Researcher: The target is an ABM domain-containing protein from Malaciobacter, or possibly one domain of it: MKTTVFIFATLHPKKDSFEKVSEIIKSIIDNTRKEVGCIEFNLYEDFEKKKLYLYEQWRDELSITKHFTYDYTLKAIANLKDYQEKETDVIKMKKIK

The starting design is an 80-residue minibinder: SREIRRRLEELREAAEELPPEARDLVDRIIELFEKAQRDEGQRSRFLREAASVWQELVDRGSPSNEMFRLFVRLIAEIVS

Here is the predicted structure of the unmutated complex.
């Protein structure tokens, strides 16, 4: 049974890389939002802690898998490596209420 | 690299409780990740193939959240 899936991702920029990490994510937002399975893909910041968050909604898990097949996604993931102090945390969630 | 091998073993271990046909899909994903690691010129192709096999795993066995996190981390480690 296909159900909508929510993603909460936490990005961890290195001390001087907050803006660079933000720009990398911004570079894929328009293409990601055009994906047929993408319902929401929004970038948020906690400027005080220099953290960035993605809140995403996808039509189903298959849609998320397709997102990882696009070259722009893979390039963004590769570009993030040098600017993050640790890997992105990704939490897959379902809405219960 | 050593971290990628460790992540691949973690993925295989996380899949041990799945039915045999789902475990076969995980073995195929692991093989494709190994090919992607070895072959920079075909890396994106092998990763797309791994994602296609992952789609079949989702349809048949609903991988755990731990398996999903490992899948995403492996992509990130391999493309880096």
């Amino acid at each position: 049974m296909k159900t909508t899936v929510f993603i909460f991702a936490t990005l961890h920029p290195k001390k001087d890389s907050f803006e660079k990490v933000s720009e990398i994510i911004k570079s894929i937002i328009d293409n990601t939002r055009k994906e047929v399975g993408c319902i929401e893909f929004n970038l948020y910041e906690d400027f005080e802690k220099k953290k960035l968050y993605l809140y995403e909604q996808w039509r189903d898990e298959l849609s998320i898998t397709k997102h990882f097949t696009y070259d722009y996604t893979l390039k963004a993931i590769a570009n993030l490596k040098d600017y993050q102090e640790k890997e992105t945390d990704v939490i897959k969630m379902k809405k219960i209420k | 690299s050593r971290e990628i091998r460790r992540r691949l073993e973690e993925l295989r271990e996380a899949a041990e409780e799945l039915p045999p046909e789902a475990r076969d899909l995980v073995d195929r994903i692991i093989e494709l990740f190994e090919k992607a690691q070895r072959d920079e010129g075909q890396r994106s192709r092998f990763l797309r193939e791994a994602a296609s096999v992952w789609q079949e795993l989702v349809d048949r066995g609903s991988p755990s959240n731990e398996m999903f996190r490992l899948f995403v981390r492996l992509i990130a480690e391999i493309v880096s």

Where do they meet?

Modeller: Binder helices 3 and 4 lie against a mostly helical stretch of the target, Glu61 to Lys81, and also reach its loop residue Glu87 and strand residue Lys92. All structures and changes in binding here are predictions rather than measurements. Each candidate is compared with its parent, the best design so far.

Researcher: What does Q55M do, in helix 3?

Modeller: Computed binding is essentially unchanged, so the parent stays. Binder Gln55 rests against target Leu62 and Thr65. Methionine, flexible and less polar, also reaches target Lys66, but that brings no clear benefit here.

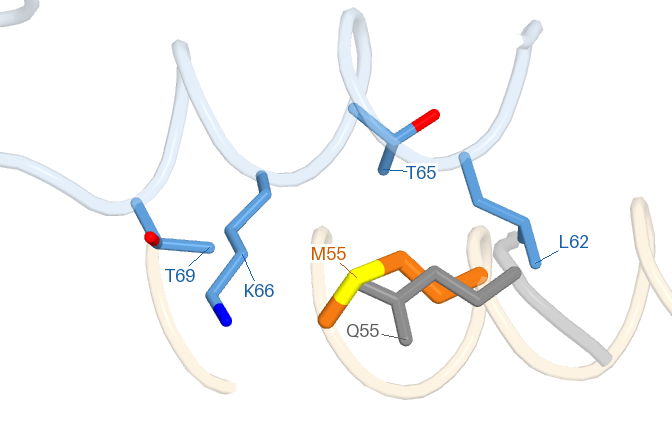
Q55M, with the old side chain in gray, the new one in orange, and target Leu62, Thr65, Lys66 and Thr69 in blue. Here and below, any dashes link polar atoms that lie close in one sampled model; some don't hold up in repeat predictions, and the text doesn't count them.

Researcher: And E77N with V79W, in helix 4?

Modeller: The pair underperforms in silico and is dropped. In the parent, binder Glu77 lies near the like-charged target Glu87, and binder Val79 fits against target Ile77 and Ala78. The candidate cannot be placed reliably. Tryptophan's bulk may outweigh any relief from removing the charge, but that is only an inference.

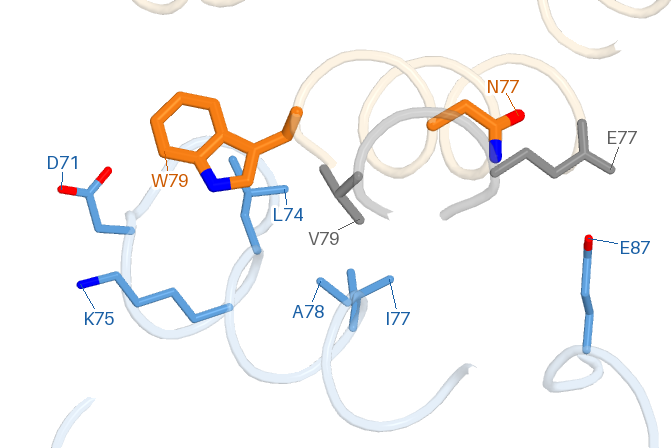
V79W and E77N, with target Leu74, Ile77, Ala78 and Glu87.

Researcher: How about L47I in helix 3 with A76S in helix 4?

Modeller: Computed binding goes up, making this the new parent. Binder Leu47 sat against target Leu74, whereas isoleucine only grazes Leu74 and the target's Phe68. Binder Ala76 hardly met target Ile77, but serine's hydroxyl hydrogen-bonds to target Glu87. That bond is a plausible source of the gain, though neither mutation is seen alone.

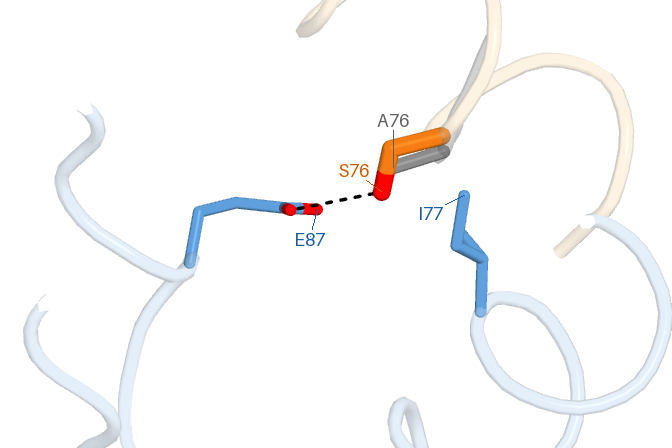
A76S, with target Ile77 and Glu87.

Researcher: What happens with V72A and R73Y, in helix 4?

Modeller: They are predicted to weaken binding greatly and are not kept. In the parent, binder Val72 covers target Phe68 and binder Arg73 lies along target Glu87. The candidate's position is too uncertain to describe. Alanine offers less hydrophobic surface and tyrosine removes a positive charge beside an acid, so either could be responsible.

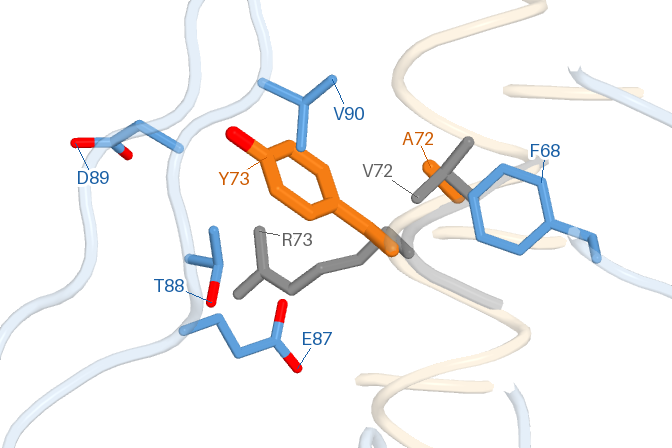
R73Y and V72A, with target Phe68, Glu87, Asp89 and Val90.

Researcher: What about S44F, in helix 3?

Modeller: It outperforms the parent in silico and replaces it. Binder Ser44 only brushed target Asp71 and Leu74, while phenylalanine packs against both and against target Lys75. This mutation comes alone, so the credit is its own. The ring probably buries nonpolar surface, including the lysine's hydrocarbon stem, that serine is too short to cover.

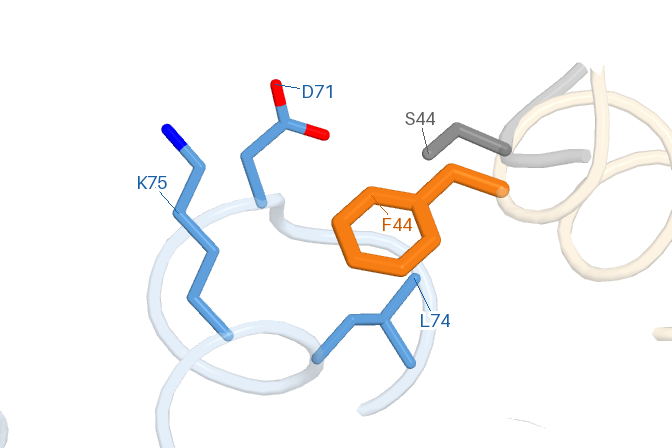
S44F, with target Asp71, Leu74 and Lys75.

Researcher: Suppose we make I47F, along with S80L at the binder's tail?

Modeller: Computed binding goes down sharply, and the parent stands. In that parent, binder Ile47 has settled against target Leu74 and binder Ser80 meets target Lys81. Both replacements are larger, so crowding is conceivable, but no dependable arrangement emerges to show it.

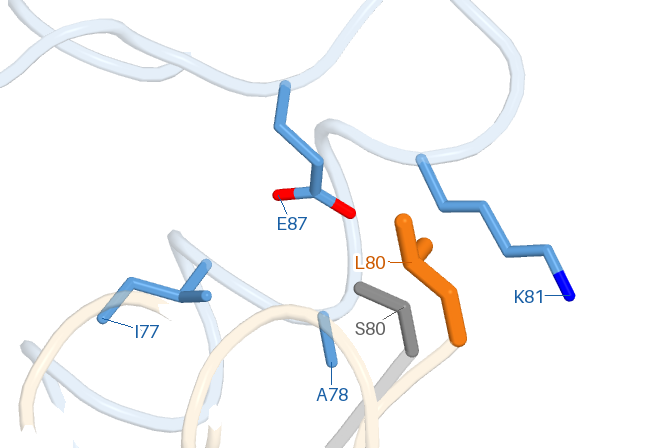
S80L, with the candidate laid onto the parent's pose, and target Ile77, Ala78, Lys81 and Glu87.

Researcher: And R48K combined with Q55M, both in helix 3?

Modeller: The combination is computed to be favorable and becomes the parent. Binder Lys48 keeps arginine's salt bridge to target Asp71 and its contact with Thr69, and adds packing against Leu74. Binder Gln55 was by now resting only on target Leu62, and methionine extends to Thr65 and Lys66. Q55M alone was neutral in an earlier parent, which hints that the lysine matters, but the two may work together.

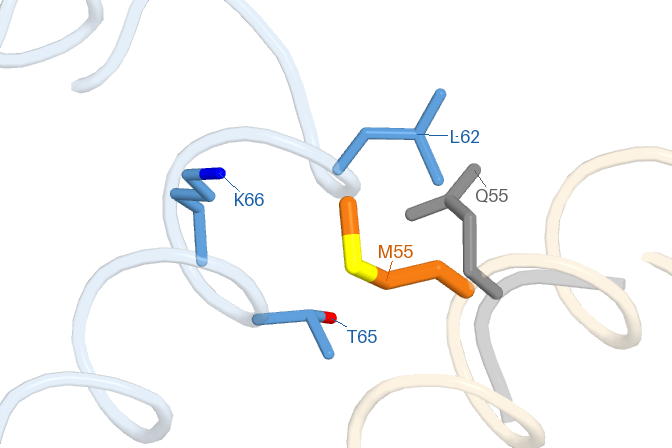
Q55M, with target Leu62, Thr65 and Lys66.

Researcher: What do W54Y and V58Q do, further along that helix?

Modeller: They are predicted to strengthen binding, and both are carried forward. Binder Tyr54 lies on target Thr65, as tryptophan did. Binder Val58 packed against target Glu61 and Leu62. Glutamine gives up Leu62, stays against Glu61, and hydrogen-bonds to the Glu61 backbone and to Thr65. Binder Ala51 also comes onto target Phe68, and binder Phe71 onto target Thr65. The helices may be seating more closely, though the credit cannot be divided.

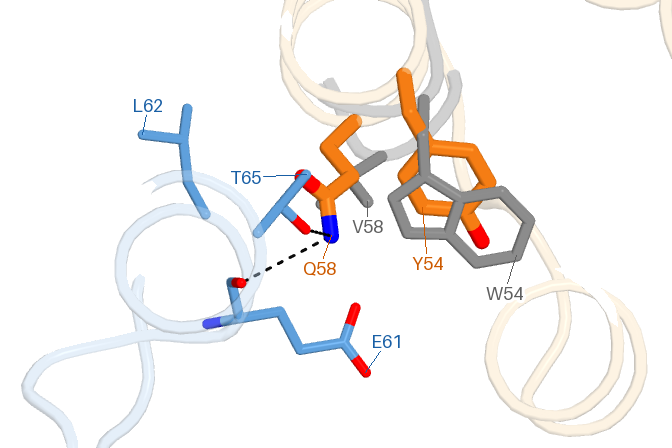
V58Q and W54Y, with target Glu61, Leu62 and Thr65.

Researcher: How does F44I with Y54F fare?

Modeller: It underperforms in silico, so the parent remains. Binder Ile44 still meets target Leu74 but loses the ring's contact with Lys75. Binder Phe54 sits on target Thr65 just as tyrosine does. Shorter reach at 44 is the visible difference, though the missing hydroxyl at 54 could also count.

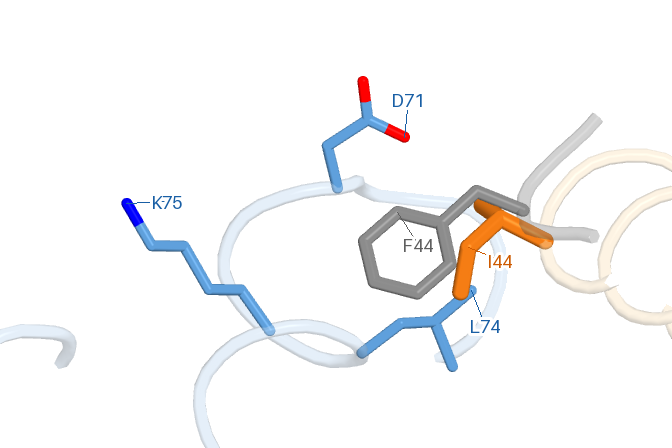
F44I, with target Asp71, Leu74 and Lys75.

Researcher: And K48S with F71H, one in each helix?

Modeller: That is computed to be strongly unfavorable and is set aside. Binder Ser48 stays against target Thr69 and hydrogen-bonds to its backbone, but loses lysine's salt bridge to Asp71 and its packing on Leu74. Binder His71, more polar than phenylalanine, scarcely reaches target Thr65. The new hydrogen bond seems a poor trade for these losses.

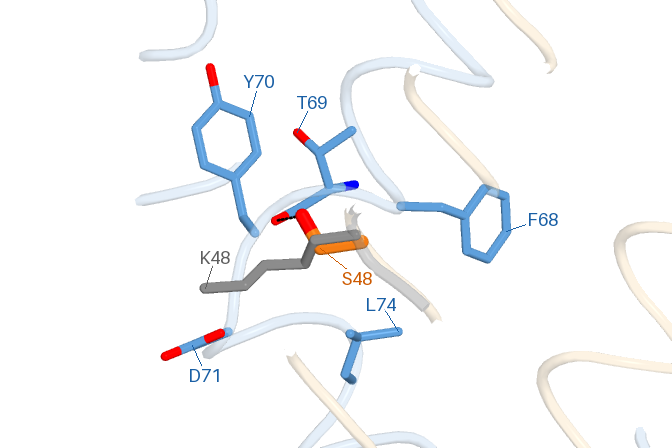
K48S, with target Thr69, Asp71 and Leu74.

Researcher: What about I47V with Q58R?

Modeller: Computed binding goes down a long way, and neither is kept. Binder Val47 still contacts target Leu74. Binder Arg58 packs against target Glu61 and Leu62 and forms a salt bridge with Glu61, but glutamine's hydrogen bonds disappear. Binder Arg73 also comes away from target Glu87. The contacts don't fully explain so large a drop, but a new salt bridge clearly guarantees nothing.

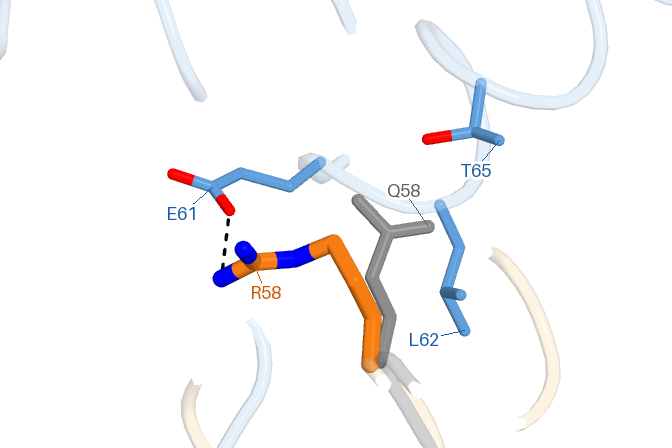
Q58R, with target Glu61, Leu62 and Thr65.

Researcher: What comes of F44L and K48N?

Modeller: This candidate badly underperforms in silico, leaving the parent in place. Binder Leu44 retains the contacts with target Leu74 and Lys75. Binder Asn48 still meets target Thr69, but leaves Leu74 and holds Asp71 by a hydrogen bond instead of a salt bridge. Together with the serine result, this suggests that 48 needs length and positive charge, although both candidates carry another mutation.

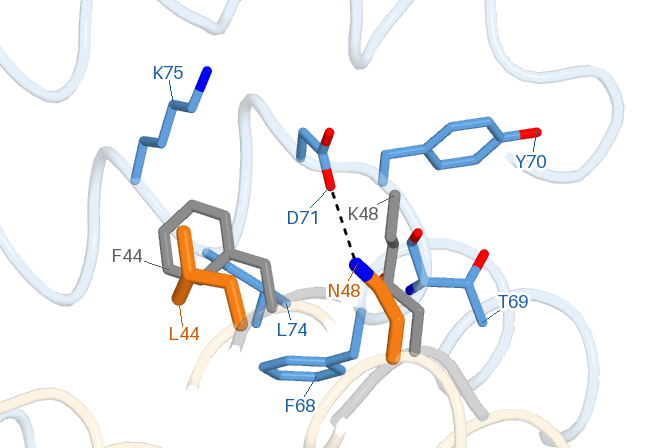
K48N and F44L, with target Thr69, Asp71, Leu74 and Lys75.

Researcher: And D59P in helix 3, with V79I?

Modeller: The pair is predicted to leave binding about level, so the parent is unchanged. Binder Asp59 only skims target Leu62, and proline has no lasting target contact. Binder Ile79 keeps valine's contacts with target Ile77 and Ala78 and adds Leu74. Proline tends to disturb helices and could mask a small gain, or both mutations may matter little.

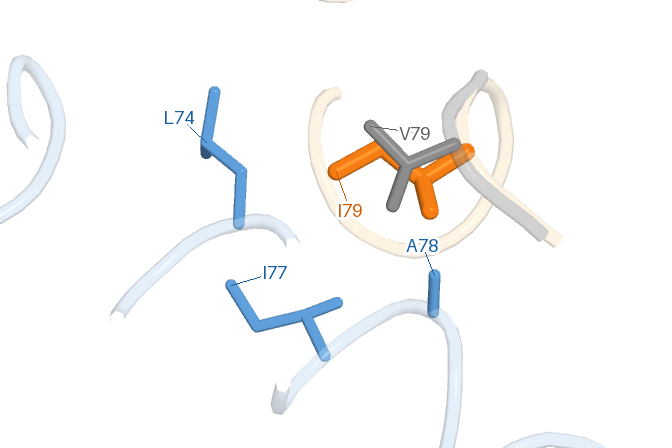
V79I, with target Leu74, Ile77 and Ala78.

Researcher: How about Q58L with V79A?

Modeller: It roughly matches the parent in silico and is not adopted. Binder Leu58 trades glutamine's hydrogen bonds for packing on target Glu61 and Leu62, while binder Tyr54 picks up a hydrogen bond to Glu61. Binder Ala79 keeps target Ile77 but loses Ala78, and binder Ala51 leaves target Phe68. So glutamine's bonds appear replaceable, perhaps because tyrosine compensates.

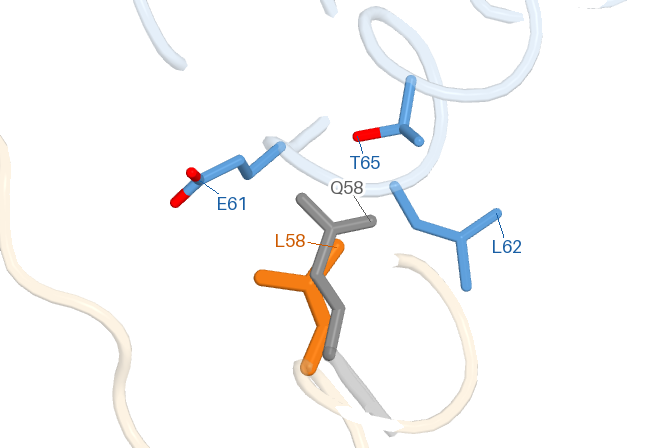
Q58L, with target Glu61, Leu62 and Thr65.

Researcher: What do N65A and F68L do, in helix 4?

Modeller: They are predicted to weaken binding severely and are discarded. Binder Ala65 still touches target Lys92 but cannot make asparagine's hydrogen bond to it. The binder's Phe68 lay against target Ile64 and Lys92, and leucine meets Glu61 instead. Binder Ala51 loses target Phe68, while the backbone of binder Ser80 gains a hydrogen bond to target Lys81. A looser hold around target Lys92 is a likely cause.

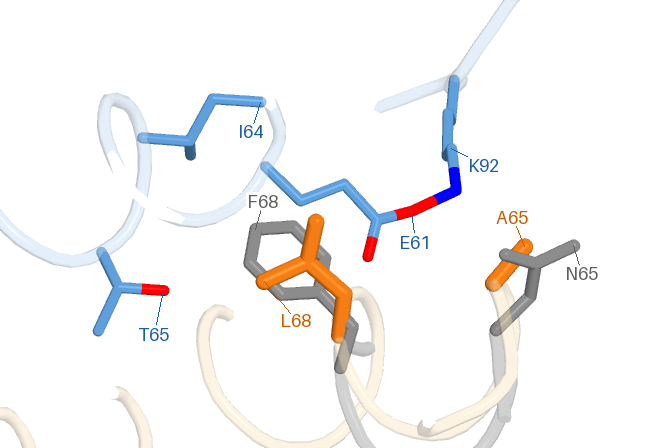
F68L and N65A, with target Glu61, Ile64, Thr65 and Lys92.

Researcher: And M55D with D59Y?

Modeller: These are computed to be unfavorable, so the parent stays. Binder Asp55 keeps target Leu62 and hydrogen-bonds to Thr65, but loses methionine's packing on Thr65 and Lys66. Binder Tyr59 finds no stable partner where aspartate brushed Leu62. The binder's Phe68 gains target Val90, but binder Ala51 and Phe71 lose their target contacts. A short, charged side chain at 55 probably suits this surface poorly.

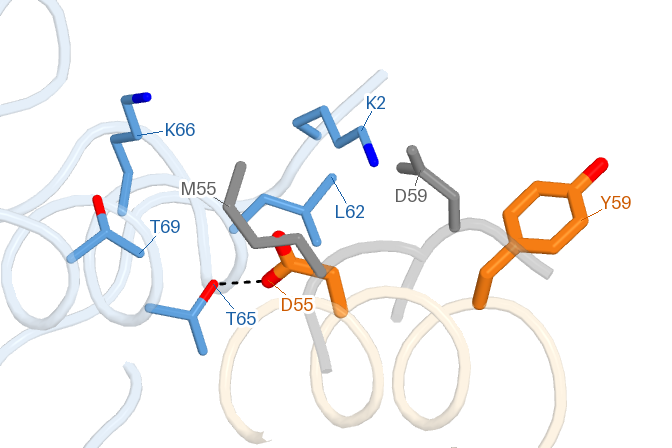
M55D and D59Y, with target Leu62, Thr65 and Lys66.

Researcher: What about N65G with F68M?

Modeller: Computed binding goes down, and the parent is retained. Binder Gly65 loses the hydrogen bond and hardly meets target Lys92. Binder Met68 keeps target Ile64 but not Lys92, and binder Gln58 stops packing on target Glu61. The drop is smaller than with alanine and leucine, possibly because the Ile64 contact survives.

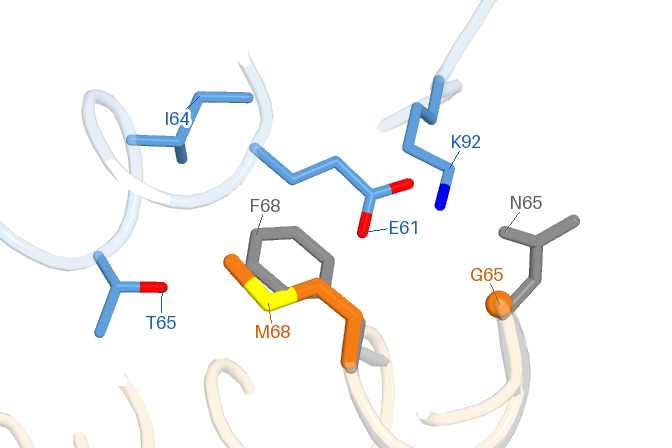
F68M and N65G, with target Glu61, Ile64, Thr65 and Lys92.

Researcher: Which design comes out best overall?

Modeller: The one carrying S44F, L47I, R48K, W54Y, Q55M, V58Q and A76S. It far outperforms the starting design in silico, and its interface is predicted with confidence.

Its sequence is: SREIRRRLEELREAAEELPPEARDLVDRIIELFEKAQRDEGQRFRFIKEAASVYMELQDRGSPSNEMFRLFVRLISEIVS

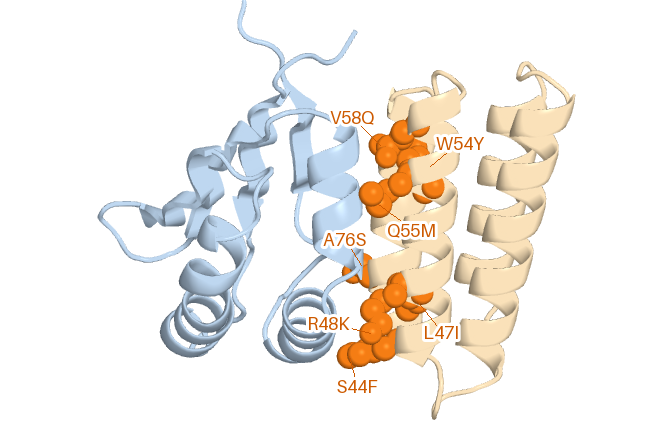
The final complex, with the target pale blue, the binder pale orange, and side chains that differ from the start as orange spheres.

Researcher: What does this target want from a binder?

Modeller: On helix 3, the predictions favor phenylalanine at 44 over target Leu74 and Lys75, the clearest single gain, and a long, positive side chain at 48 pairing with target Asp71. Isoleucine at 47 sits beside them. Around target Glu61 to Lys66, they favor tyrosine at 54, methionine at 55 and an uncharged residue at 58, either glutamine or apparently leucine.

On helix 4, they favor keeping binder Asn65 and Phe68 against target Lys92, binder Phe71 on target Thr65, and binder Val72 and Ile75 on target Phe68. Binder Arg73 and a hydroxyl at 76 suit target Glu87.

They argue against short, neutral residues at 48, aspartate at 55, arginine at 58, and giving up the rings at 44, 68 or 71. Position 79 seems to tolerate alanine through isoleucine, but much greater bulk there, or at 47 or 80, looks risky. Most of these preferences come from paired mutations, so they are less certain for any single position.